User: Which surface of the bacterial chromate resistance exported protein does this 83-residue minibinder cover?

Target: MSWLVFSYSLPSKSQSSPRVTLWRRLRRIGAISLKTGVYILPARDECIEAFQWLANAVQQAKGETLIIHVQQFEGLTDPEIIQLFREVRQQDYAEILQQAEAIRDDYDNARETLAKLRKRYNEIVSIDFFNCLESTTVAATLKQIEQTLLSNNSQQLITVVLAQYQNKQWVTRPRPFIDRLACAWLIRRFINPSAVIRYSLEPQPEEITFDMKDAEFGHQGNLCSFETMIHKFELTLPGLQAIAEIVHVLDLQDRPHIYPETEGIATIIRGWLLLGLSDSELEARALTVFDGLYAMLSRPI

Starting binder: MKKELEKNWQQQVKDLIRAIGDEAKKKMTPEEYAPYKARLDSLMAAVEEAGKAENALQLLKKYNSQAYSIADDIEEFVERKNQ

Modelled complex:
Amino acid sequence: MSWLVFSYSLPSKSQSSPRVTLWRRLRRIGAISLKTGVYILPARDECIEAFQWLANAVQQAKGETLIIHVQQFEGLTDPEIIQLFREVRQQDYAEILQQAEAIRDDYDNARETLAKLRKRYNEIVSIDFFNCLESTTVAATLKQIEQTLLSNNSQQLITVVLAQYQNKQWVTRPRPFIDRLACAWLIRRFINPSAVIRYSLEPQPEEITFDMKDAEFGHQGNLCSFETMIHKFELTLPGLQAIAEIVHVLDLQDRPHIYPETEGIATIIRGWLLLGLSDSELEARALTVFDGLYAMLSRPI
Amino acid sequence: MKKELEKNWQQQVKDLIRAIGDEAKKKMTPEEYAPYKARLDSLMAAVEEAGKAENALQLLKKYNSQAYSIADDIEEFVERKNQ
């Protein structure tokens, strides 16, 4: 395989200004350093042109340059050199992934940050001469964030819908099992943290009904009440979809269990009912169980 | 080969940090430079410690990028000052 070596020297009393500019350019073109003053690129037309421009800059700083074409190195194989290039690109991609993860914590600045990361990603891809696998992971991550941001009008609508459900009393049938306990968890964690849920067969006129006859949030077609709430509030998080599958198969029993914890959760809740716990005690325990379950089911695979 | 690469990276990042500081002092008052000096000094300390770490190359590449980010911030400040 053909390589280019750029060797340069600067005067011993050289000004620091040319060095920072030179090093910035060397980094931007994707050159790797073998030692101080010695840089390597694959022998491509764009790489020889880049080294020629750098040589001009060094000569303007009264330095000396040499551009060498080589077929191979003694003591370095082509795979070893390729690995050095890949290791540098791997760190560049890791930095993008780290910053992309921070977008999930601060959506107020997400669009500006995404644009900056896409520009950086394109720059790194242009100097990824040996096609690191991580480029695919970064591309997929940035695409996923972009798709989330394209639904920003949906987040505004969800905020308006959620506002309609603040300071509201909720009601469902006594002796809750999986569907109603999951609904109570969803209400308290995603809809209204201050919600009070009453367990009664007789709703009052201002109360929001769930999983009872003629409820605002009841079974609809092939959906349990938990799934109806998720759809109404457009809660599409992966952890919620996993919990919805668990709740669905336990409540409707219309298909095989996918998650191994499914029957274990049901057994625990049945045990609580056998202990004679009050409805509020059932709710309190269910909140902590679903918190833990959500944390586990929200992990990346 | 990896030890030699790590030593080369560490020296390059140290040289870069020093060069950024030397250039900034020519373009800024001591008061304007002070916050950048604090960032550069903190980064130099981190580069010194990175040479002892098991993941030295990963850290040194990260600190190299941070050094260029400081250089970019200095250039942006100088450009706005001159408008």

Advisor: It covers a mostly helical face. The binder's first helix lies against target V20 and W23 and reaches a strand at S33, while its third helix meets the target's charged R24, R27 and D92. All structures and binding effects here are computed, not measured.

User: Will the target be bound less tightly after E75Y in the binder?

Advisor: No, it is predicted to be bound far more tightly. The glutamate forms a salt bridge with target R24. Tyrosine instead rests against target R24 and V20 and hydrogen-bonds to T21, so its broader fit may outweigh the lost charge pair. This mutant becomes the running best, on which each new mutant is built.

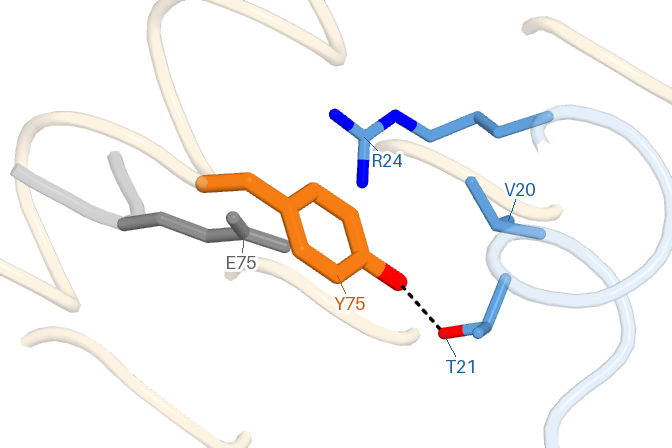
E75Y beside target V20, T21 and R24, with the old side chain gray, the new one orange and target residues blue. These views use one predicted model apiece and draw its polar contacts as dashes; the text counts only contacts that most of the models share.

User: Is binding impaired by K61L?

Advisor: Not at all; predicted binding is enhanced. Lysine pairs with target E87, whereas leucine nestles against both E87 and V88. This stretch of target helix seems to reward nonpolar contact despite its acidic residues. K61L is kept.

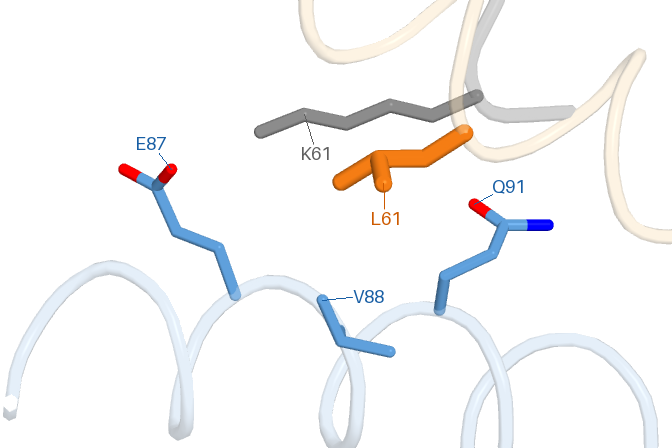
K61L with target E87, V88 and Q91.

User: If we introduce S65N, should we expect the binder to improve?

Advisor: Yes, an improvement is expected. Serine hydrogen-bonds to target R27 and E95. Asparagine keeps both partners, adds D92 and lies against E95, probably because its longer amide, both donor and acceptor, spans this charged cluster better. S65N joins the running best.

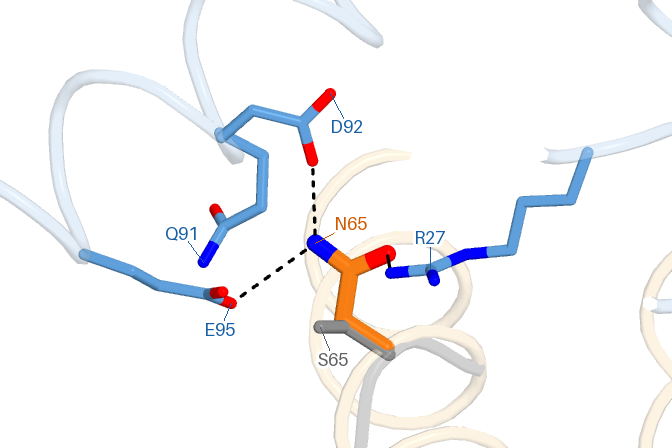
S65N with target R27, Q91, D92 and E95.

User: What would you anticipate from D72E?

Advisor: A decline in predicted binding. Aspartate makes a salt bridge with target R24, which glutamate only grazes, and binder Y75 loses its hold on target V20, T21 and R24. The charge is unchanged, so the extra length likely upsets the local geometry. The binder keeps D72.

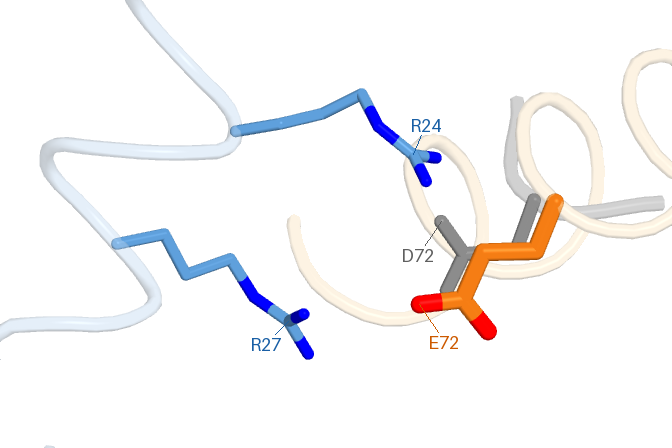
D72E with target R24 and R27.

User: Would L61F tighten or loosen the grip on the target?

Advisor: Neither, according to the prediction. Leucine now touches target E87, V88 and Q91, and phenylalanine extends that patch to L84. The added reach brings no clear benefit, suggesting that leucine already covers enough. L61 stays.

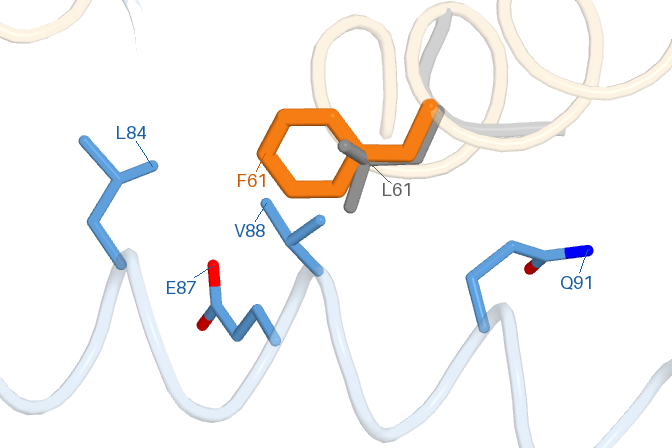
L61F with target L84, E87, V88 and Q91, the old binder laid onto the new pose.

User: Is the D15T+Y68W mutant predicted to bind more strongly?

Advisor: No, it appears comparable. Threonine settles against target W23, which aspartate hardly reaches. Tryptophan keeps tyrosine's contacts with target W23, R24 and R27 and adds V20. However, binder I20 and Y75 both lose target V20, and Y75 loses its bond to target T21, so gains and losses may cancel. Neither mutation is kept.

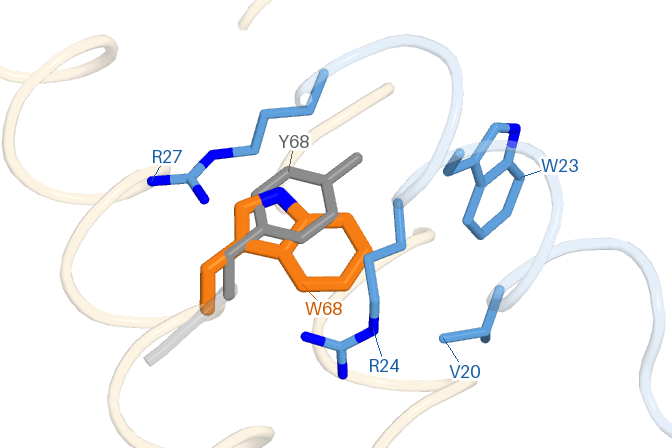
Y68W with target V20, W23, R24 and R27.

User: Will the target be held less tightly after Q12D+Y75F?

Advisor: Yes, less tightly in the model. Aspartate preserves glutamine's hydrogen bond to target S33. Phenylalanine still lies against target V20 and R24 but lacks the hydroxyl that bonds to T21. That loss, the new charge at binder position 12, or both could be responsible. The running best is unchanged.

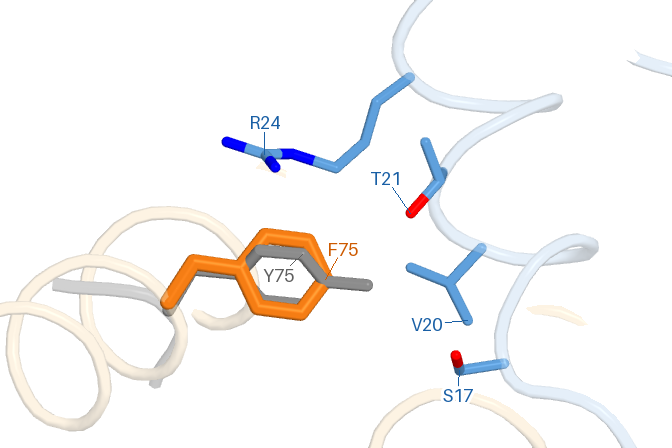
Y75F with target S17, V20, T21 and R24.

User: Does A19S+N65Q impair binding?

Advisor: Yes, predicted binding is severely impaired. In the running best, alanine sits against target W23, and asparagine bonds to target R27, D92 and E95. The mutant cannot be placed reliably, so its contacts offer no explanation. A hydroxyl may suit the nonpolar spot poorly, or the longer amide may overshoot its partners. Both mutations are dropped.

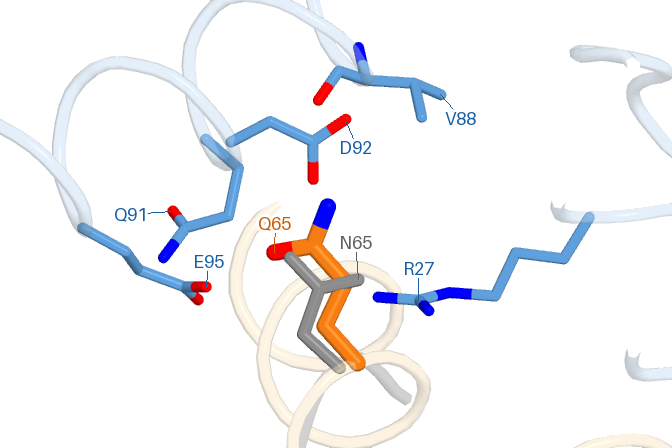
N65Q with target R27, V88, Q91, D92 and E95, the mutant laid onto the earlier design's pose.

User: Should we expect the binder to improve with E23I+Y75D?

Advisor: Yes, expect an improvement. Glutamate at binder position 23 only skims target S16, S17 and V20, while isoleucine fits against all three. Aspartate trades tyrosine's contacts for a salt bridge with target R24. Binder L16 also replaces I20 against target V20, and binder D22 bonds to target S16. Closer packing and the restored charge pair may both help, but their shares cannot be separated. Both mutations enter the running best.

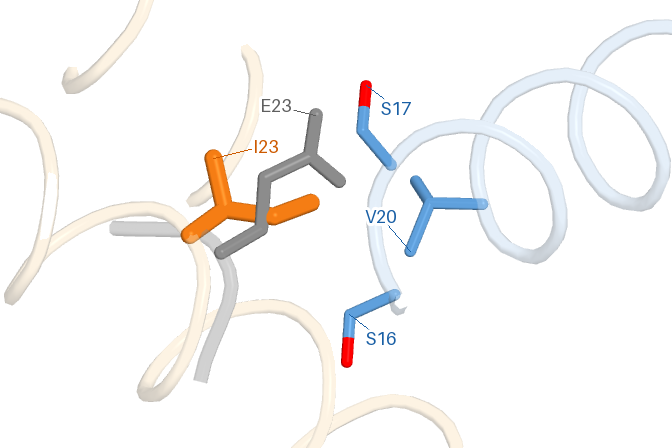
E23I with target S16, S17 and V20.

User: What outcome would you anticipate for W9L?

Advisor: Essentially no change in predicted binding. Tryptophan leans on target I32 and hydrogen-bonds to the backbone of S33, whereas leucine makes no lasting contact. A new bond from the binder's A71 backbone to target R24 might compensate, or the tryptophan may simply contribute little. W9 remains.

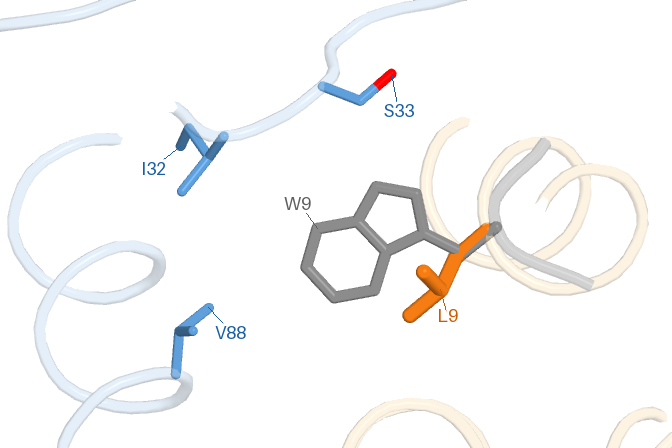
W9L with target I32, S33 and V88.

User: Would I20L tighten or loosen the binder's grip?

Advisor: Likely neither, as modelled. Leucine meets target V20 more fully than isoleucine does, and binder N8 and A71 gain hydrogen bonds to the target. The contacts don't explain why these additions bring no gain. The binder retains I20.

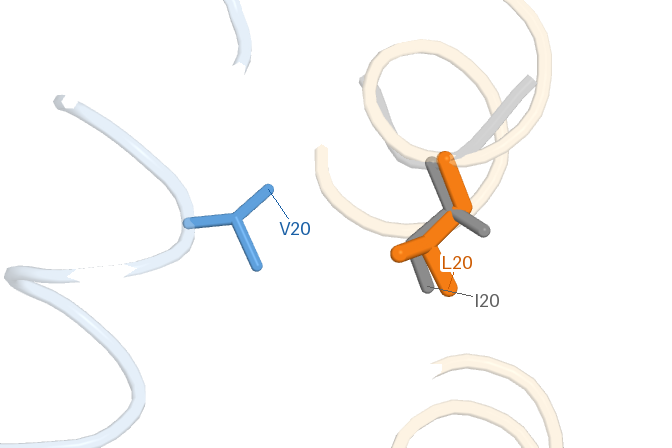
I20L with target V20, the old binder laid onto the new pose.

User: Is the W9F mutant predicted to bind more strongly?

Advisor: No, its predicted binding is comparable. Phenylalanine lacks tryptophan's ring NH and holds neither target I32 nor S33 steadily. Together with the leucine result, this suggests that those contacts are dispensable. The running best stands.

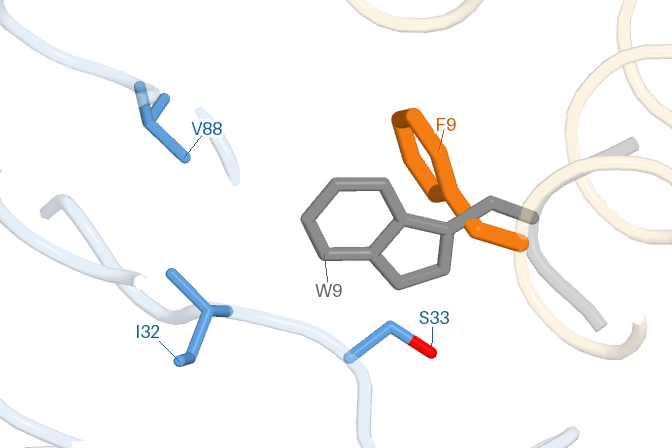
W9F with target I32, S33 and V88.

User: Will the target be bound less tightly after I23Y+D72N?

Advisor: Yes, far less tightly, by the prediction. Tyrosine merely brushes target S16 and S17 and gives up isoleucine's contact with V20. Asparagine reduces the salt bridge with target R24 to a hydrogen bond. Poorer packing and lost charge are both plausible causes, and neither mutation is carried forward.

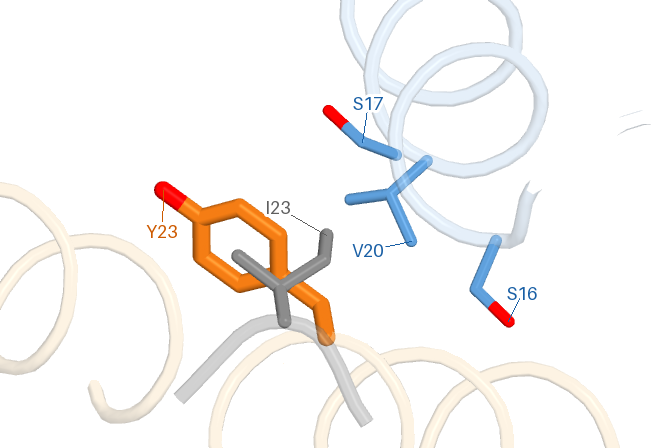
I23Y with target S16, S17 and V20.

User: Is binding impaired by L61M?

Advisor: No, it is predicted to be preserved. Methionine keeps leucine's contacts with target E87 and V88 but loses Q91, which binder K62 picks up. As with phenylalanine, another nonpolar side chain seems to serve equally well. Leucine stays.

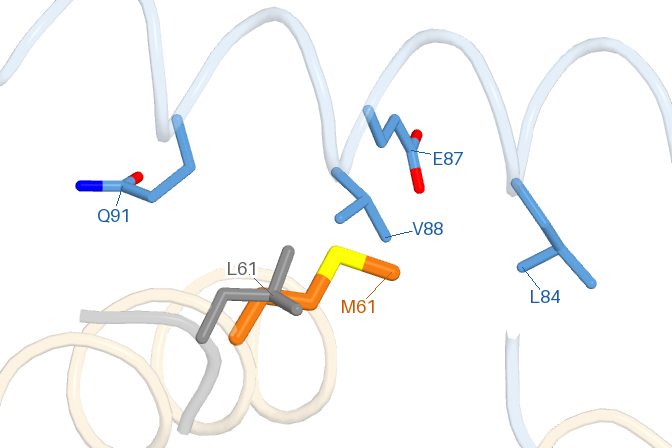
L61M with target L84, E87, V88 and Q91.

User: If we introduce Q12R+D72Y, should we expect an improvement?

Advisor: No, expect a steep decline. Glutamine bonds to target S33 and aspartate pairs with target R24, but the mutant has no dependable structure for comparison. Tyrosine removes the acid facing R24, and arginine may be crowded or repelled near target K35, though both explanations are conjecture. The pair is set aside.

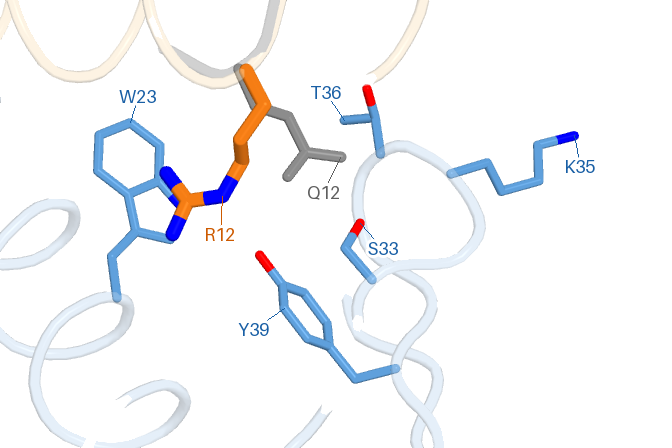
Q12R with target W23, S33, K35, T36 and Y39, the mutant laid onto the earlier design's pose.

User: Which design ranks best overall?

Advisor: The one carrying E23I+K61L+S65N+E75D relative to the start. It is predicted to bind far better than the starting binder, and its interface is modelled with confidence.

Its sequence: MKKELEKNWQQQVKDLIRAIGDIAKKKMTPEEYAPYKARLDSLMAAVEEAGKAENALQLLLKYNNQAYSIADDIDEFVERKNQ

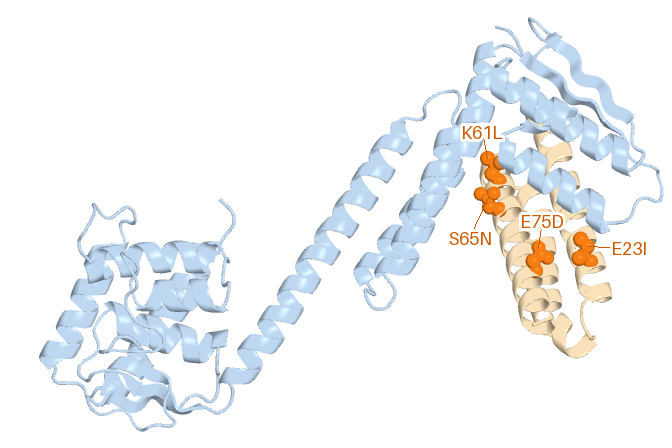
The whole complex, with the target pale blue, the binder pale orange and the side chains that differ from the start as orange spheres.

User: What does this target want from a binder?

Advisor: Along the binder's third helix, the predictions favor a nonpolar residue at 61 against target E87 and V88, with leucine, phenylalanine and methionine ranking alike. They favor asparagine at 65 to link target R27, D92 and E95, and aspartate at 72 to pair with target R24. An aromatic ring at binder position 68 covers target W23, R24 and R27. At 75, tyrosine far outranks glutamate, while aspartate is seen only alongside binder I23, so its own merit is unresolved.

Along the first helix, the favored design sets L16, A19 and I23 against the target patch of S16, S17, V20 and W23, and offers Q12 to target S33. Binder positions 9 and 20 tolerate the nonpolar replacements tried.

The predictions argue against lysine at 61 and against lengthening the acid at 72. They also disfavor Q12D+Y75F and, more strongly, A19S+N65Q, I23Y+D72N and Q12R+D72Y, although the blame within each pair remains open.